# Reshaping a nanobody against a Nocardioides Ltp family lipoprotein

The target is an Ltp family lipoprotein from Nocardioides, or possibly one domain of it: MTASQENAIKSAESYLDMSGFSRQGLIDQLSSQYGDDYPRADAIFAVNHLDVDWNAEAVESAESYLDMSGFSRQGLIDQLSSQYGDQYTVAQATYAANKVGL

The starting binder is a nanobody (VHH): DVQLVESGGGLVQPGGSLRLSCAASGRTFSIDAMGWFRQAPGKEREFVVAIRFNGITNDAVSLEGRFTISRDNAKNTVYLQINSLRPEDTAVYYCASAELYSFTLVDLLEFWDYWGQGTLVTVSS

Structure prediction before any mutation:
């Protein structure tokens, strides 16, 4: 592994420890000029290397939202799956809504 | 129905520090993304930093980490700590909030739903 790839993995682990992330959201946080500014290929490598359970991440995100505010089932799904939100797939957002009892 | 009021602006010397506050009122502070923008004389409004409800931050790399955002949900307040001030940091600083948050669209002004009136920071040259 390159040093950039190793560092991207460490950064991804830190983010996953702090909150739930979708796959695309984590790649974006790592590779955005407003995030860590890793080359996108290295961000993708890091996320693939970690073999994340994205359904579990979606549940974690759903729990975080419900700790802070009330949501309807569709409102939570929309927040989790919007490209302007957390960018989970609709299937992942639906799974999370079911798991948290909505 | 979110209102944002910035405070803490003023005249500072180069190399100094300043802390801006943004008091939020209304219904949605707890889950909104909060951000700071600035507009220097004769320039377009530009992104400085943002913070999600869960503490994840995004910042403009060109500012070299001199700008730190934090939030205190108990006080419905977001802060901007500005260190090592330079004359080019002279600008009106705006607080903004967004109900949805995108890591790739933070610099688009249309993404932000609510804005404060701004507070002027002047760094003497």

The site combines helices and loops. The binder's CDR2 lies against target residues Y15, M18, F21, S64, Y65 and M68, while its CDR3 reaches the target's D28, Q29 and Y84. Both loops meet the target's Y34, as does the binder's framework residue F47. Numbering runs sequentially along each chain and follows no antibody scheme.

All structures and binding outcomes here are computed, and none has been measured. Each design is built on and compared with the baseline, the best design up to that point.

## Design 1: N58S+L105M

N58S+L105M seems to diminish predicted affinity. In the baseline, N58 in CDR2 hydrogen-bonds to the target's Q29 and the backbone of Y34, while L105 in CDR3 rests on the target's Y84. The variant has no reliable bound structure. Serine may be too short to bridge asparagine's partners, but the more flexible methionine could share the blame.

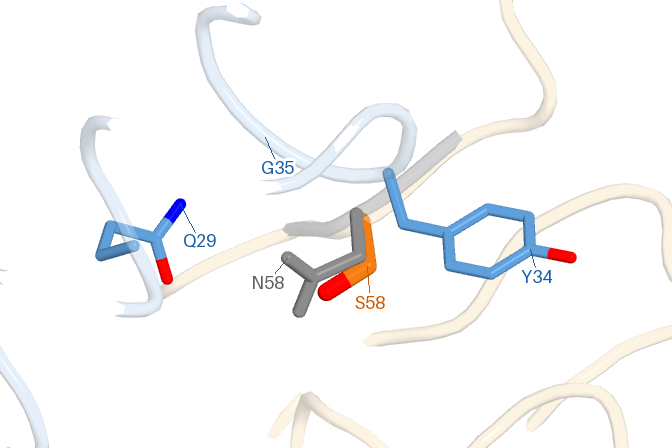
N58S near target residues Q29, Y34 and G35, with the old side chain gray, the new one orange and the target blue. These views use one predicted model apiece and draw its polar contacts as dashes; the description keeps to bonds found in a majority of the models.

## Design 2: D107L

The D107L variant is predicted to be a much weaker binder than the baseline. D107 in CDR3 lies against the target's Y34 and hydrogen-bonds to it. Leucine is similar in size but has no polar side-chain atoms, and the variant cannot be placed with confidence. That suggests Y34 needs a polar partner here.

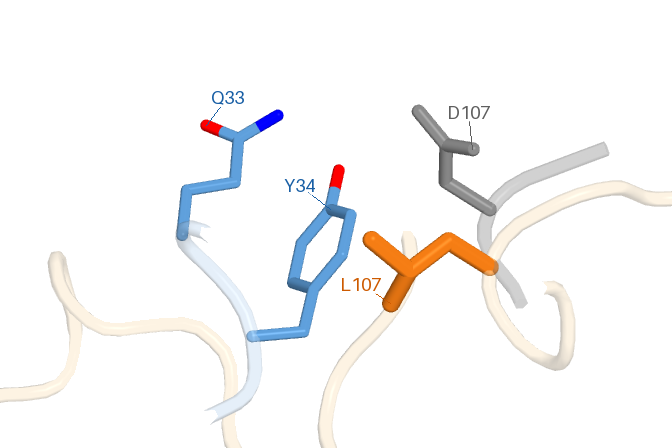
D107L, laid onto the earlier design's pose, beside target residues Q33 and Y34.

## Design 3: N58Y

Owing to N58Y, the modelled complex weakens, and its arrangement becomes uncertain. A long aromatic side chain replaces the compact amide that links the target's Q29 and Y34. Tyrosine can hydrogen-bond too, but its hydroxyl sits much farther from the backbone and probably cannot serve both partners.

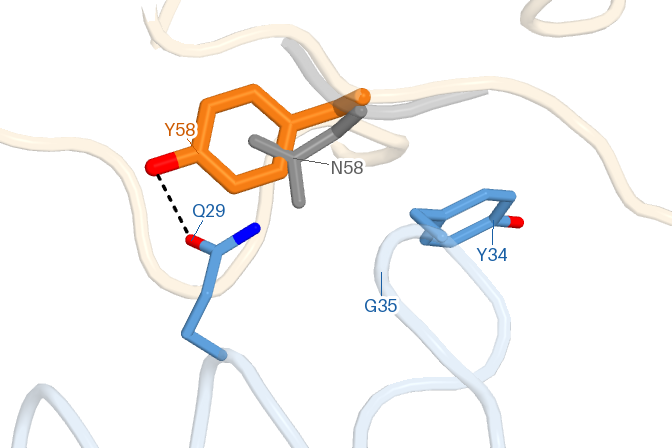
N58Y with target residues Q29, Y34 and G35.

## Design 4: I56A

I56A seems to cut predicted affinity sharply. I56 in CDR2 nestles against a hydrophobic patch formed by the target's Y15, M18 and F21. With alanine, no dependable binding mode emerges. A lone methyl group likely leaves too much of this patch uncovered.

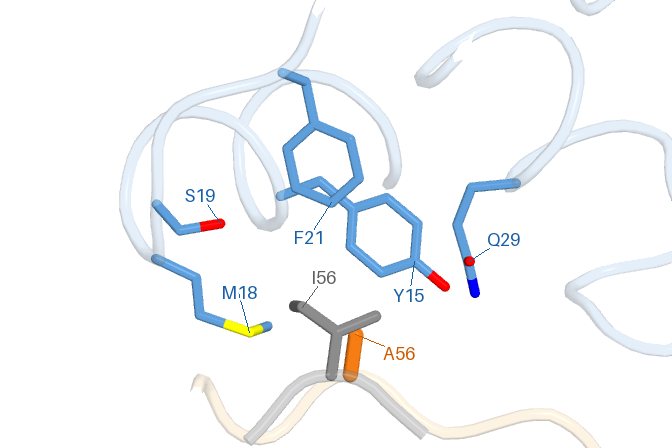
I56A among target residues Y15, M18, S19, F21 and Q29.

## Design 5: N58H+F111Y

The N58H+F111Y variant is expected to bind more weakly than the baseline, and its position on the target is unresolved. Histidine's ring may not reproduce the geometry of N58's hydrogen bonds to the target's Q29 and Y34. F111 in CDR3 has no consistent contact with the target, though an added hydroxyl could affect the loop itself. The two effects cannot be separated.

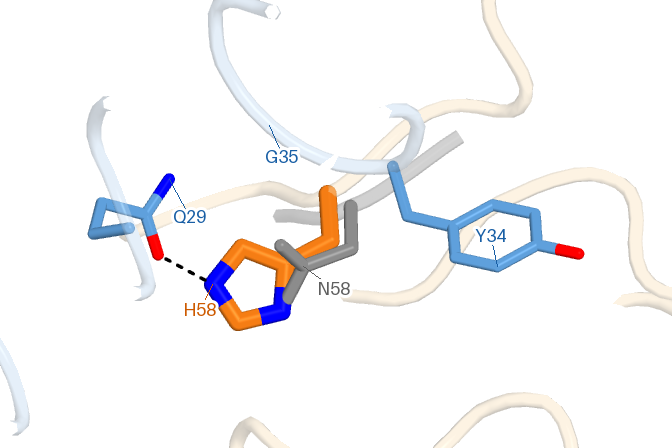
N58H next to target residues Q29, Y34 and G35.

## Design 6: I31N

With I31N, the modelled complex weakens greatly. I31 in CDR1 only grazes the target's M68, and the variant gives no trustworthy structure. So light a contact does not explain the loss. Perhaps isoleucine supports the loop's shape, or a polar amide suits these largely hydrophobic surroundings poorly.

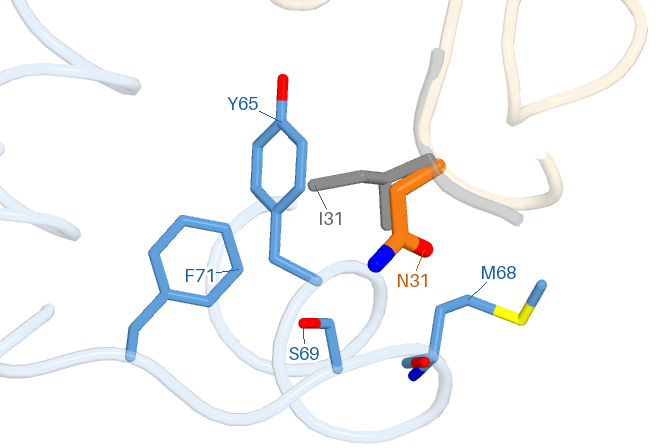
I31N, laid onto the earlier design's pose, near target residues Y65, M68, S69 and F71.

## Design 7: E99R

E99R seems to enhance predicted affinity. Before and after, this CDR3 position merely brushes the target's Q79, so direct contacts do not account for the gain. The target is rich in acidic residues, and swapping a negative charge for a positive one may help at longer range. E99R joins the baseline.

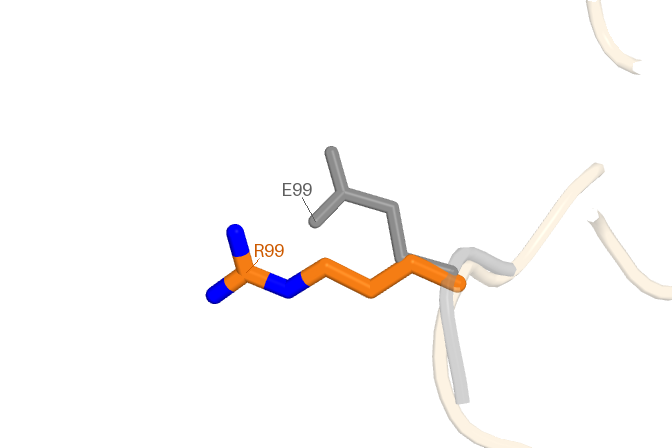
E99R, with no target residue close enough to be drawn.

## Design 8: T104N

The T104N variant is a weaker binder than the baseline in the prediction. T104 in CDR3 has no lasting contact with the target, and asparagine only just reaches the target's D28. The contacts offer no clear reason for the drop, and the baseline keeps threonine.

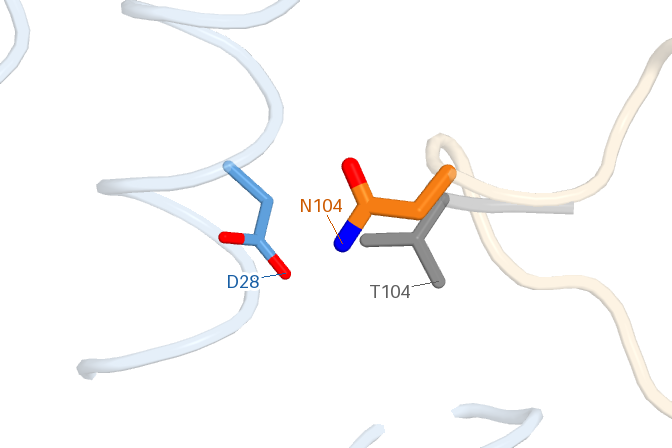
T104N near target residue D28.

## Design 9: N58Y

Owing to N58Y, now combined with R99, the computed complex weakens severely. The binder gives up the asparagine that joins the target's Q29 and Y34, and no convincing bound arrangement appears. The arginine in CDR3 does not seem to compensate for this change in CDR2.

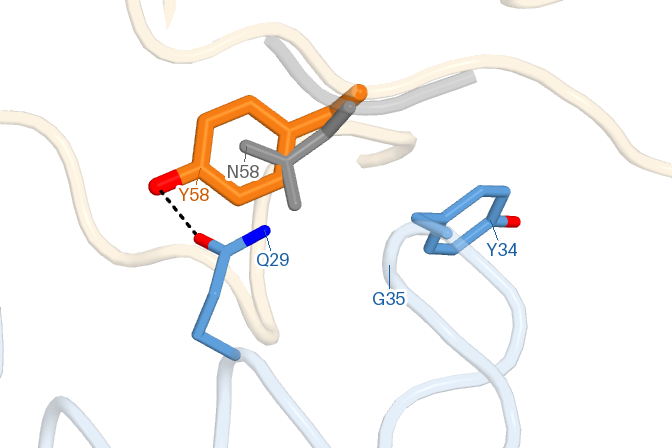
N58Y alongside target residues Q29, Y34 and G35.

## Design 10: F103P+T104N

F103P+T104N seems to enhance predicted affinity greatly. In the baseline, F103 in CDR3 lies across the target's G25, D28 and Q29. Proline instead sits against D28 and S32, and its backbone hydrogen-bonds to S32. N104 now presses against the target's D28 and hydrogen-bonds to it. Meanwhile, the binder's S102 loses its packing and backbone hydrogen bond with the target's Y84.

Proline restricts the backbone and may hold the loop in a shape that suits D28 and S32. Since T104N alone is unfavorable, the gain appears to need the proline, by itself or in partnership. Both changes enter the baseline.

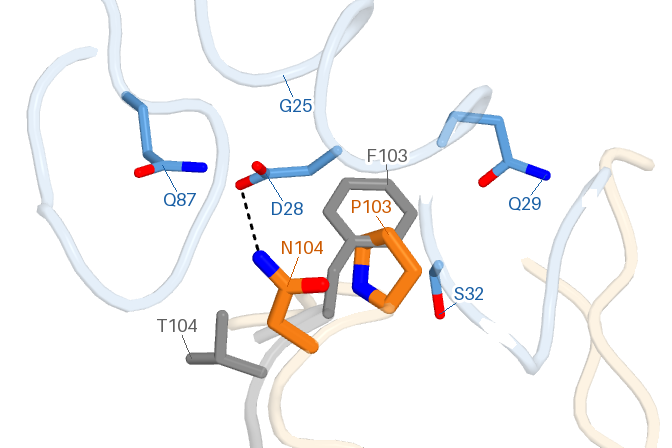
F103P+T104N with target residues G25, D28, Q29, S32 and Q87.

## Design 11: N58Y

On this baseline, the N58Y variant is predicted to be a weaker binder. This time there is a structure to inspect. Y58 hydrogen-bonds to the target's Q29 and leans on Q29 and Y34, but the bond to Y34's backbone is gone. The binder's R52 trades its hydrogen bond to Q29 for a salt bridge with the target's D86, and P103 stops packing against the target's S32. The bulky ring seems to disturb the polar network more than its own contacts repay.

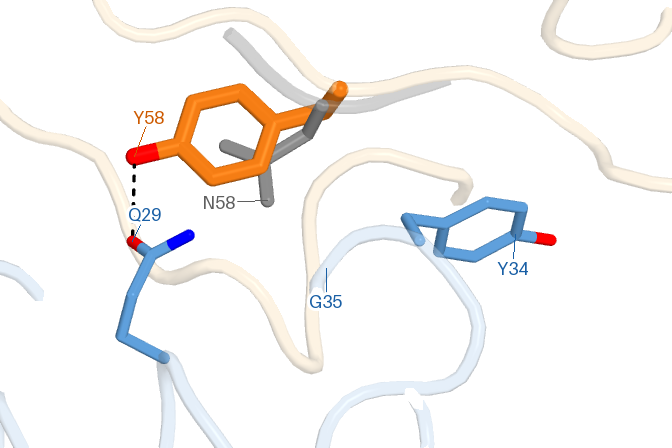
N58Y and nearby target residues Q29, Y34 and G35.

## Design 12: Y101F

Owing to Y101F, the modelled complex strengthens. Y101 in CDR3 makes a backbone-to-backbone hydrogen bond with the target's Y84, whereas F101 only skims Y84 and G85. The contacts therefore leave the improvement unexplained, although removing the hydroxyl might let the loop settle differently. Y101F is carried forward.

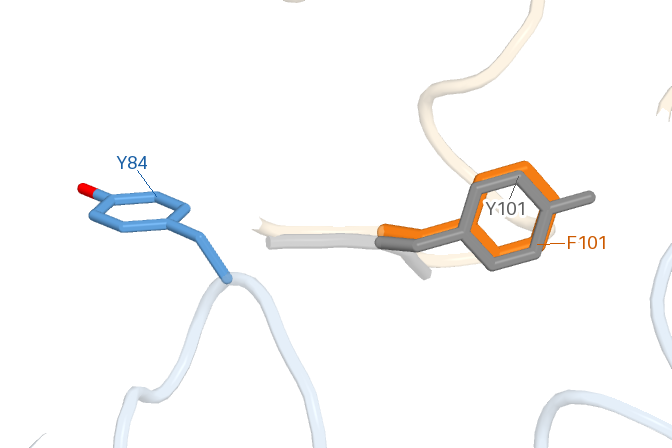
Y101F beside target residue Y84.

## Design 13: L109G

L109G seems to leave predicted affinity about intact. Neither leucine nor glycine at this CDR3 position makes regular contact with the target, which may be why losing the side chain costs so little. With no clear gain, the baseline retains leucine.

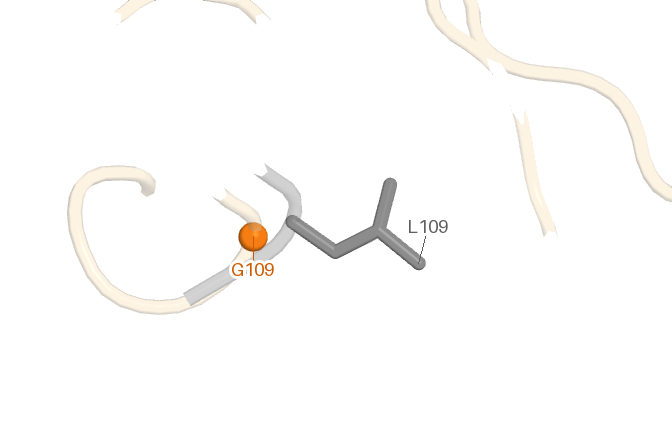
L109G, with no target residue near enough to be shown.

## Design 14: D59W

The D59W variant is about the same as the baseline in predicted binding. Position 59 in CDR2 hydrogen-bonds to the target's Y34 from backbone to backbone, and tryptophan preserves that bond. This likely explains why such a different side chain is tolerated. The binder's R99 also picks up a hydrogen bond to the target's Q79, without evident benefit, and D59 stays.

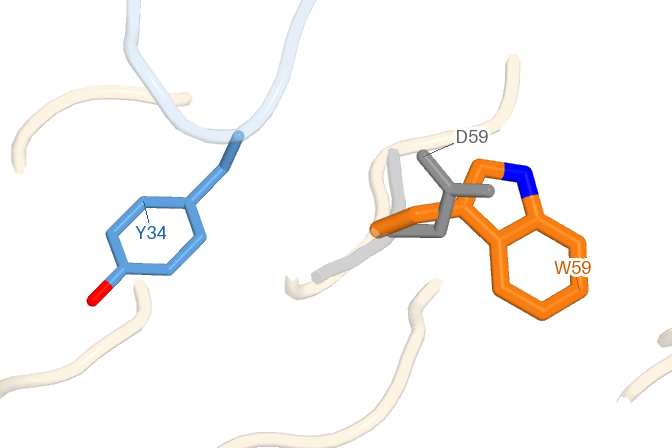
D59W next to target residue Y34.

## Design 15: R52H+F101E

Owing to R52H+F101E, the computed complex weakens dramatically. R52 in CDR2 hydrogen-bonds to the target's Q29, while the shorter histidine holds no stable contact. Compared with F101's light touch, E101 gains a backbone bond with the target's Y84 and packs against G85, but it brings a negative charge close to the target's D86.

Elsewhere, the binder's I56 gains contact with Q29, but its S30 loses a hydrogen bond to the backbone of the target's M68, and its R99 lets go of Q79. Charge repulsion and the missing arginine are both plausible causes, and neither is tested alone.

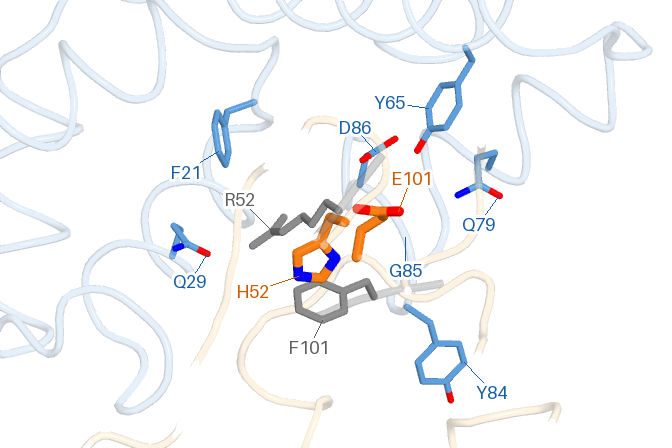
R52H+F101E with target residues F21, Q29, Y65, Q79, Y84, G85 and D86.

## Design 16: N104T

N104T seems to leave predicted affinity essentially unchanged. Threonine gives up asparagine's hydrogen bond to the target's D28 but still rests against that residue, and the binder's P103 shifts its packing from the target's S32 to Q29. This reversal suggests that proline supplies most of the gain in design 10. The baseline keeps N104.

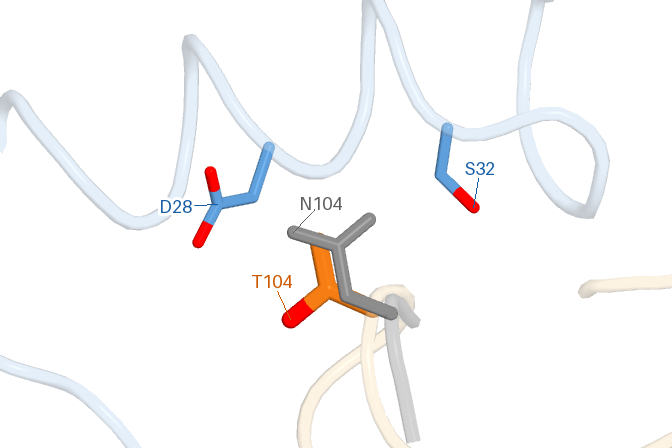
N104T near target residues D28 and S32.

## The best design

The best design overall is design 12, which carries E99R+Y101F+F103P+T104N, all in CDR3. It is predicted to bind far better than the start, with a confidently modelled interface.

Its sequence is: DVQLVESGGGLVQPGGSLRLSCAASGRTFSIDAMGWFRQAPGKEREFVVAIRFNGITNDAVSLEGRFTISRDNAKNTVYLQINSLRPEDTAVYYCASARLFSPNLVDLLEFWDYWGQGTLVTVSS

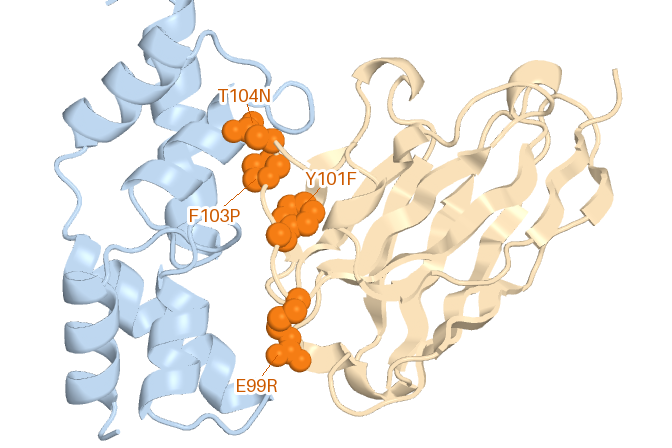
The whole final complex, with the target pale blue, the binder pale orange and the side chains that differ from the start as orange spheres.

## What this target wants from a binder

The predictions favor a substantial hydrophobic side chain at binder position 56, covering the target's Y15, M18 and F21. They also favor keeping I31, which in the final model lies against the target's Y65 and F71. Around the target's Y34 and Q29, they prefer short polar partners: asparagine at 58 and aspartate at 107. The binder's F47, F53, N54, L100 and V106 also line the interface, but remain untested.

In CDR3, the models favor proline at 103 against the target's D28 and S32, arginine over glutamate at 99, and phenylalanine over tyrosine at 101. With proline in place, 104 accepts asparagine or threonine. Positions 59 and 109 each tolerate a drastic substitution.

The predictions argue against shrinking I56, making I31 polar, making D107 hydrophobic or putting tyrosine at 58. They also disfavor losing R52 while placing an acid at 101, near the target's D86, though the share of each is unknown.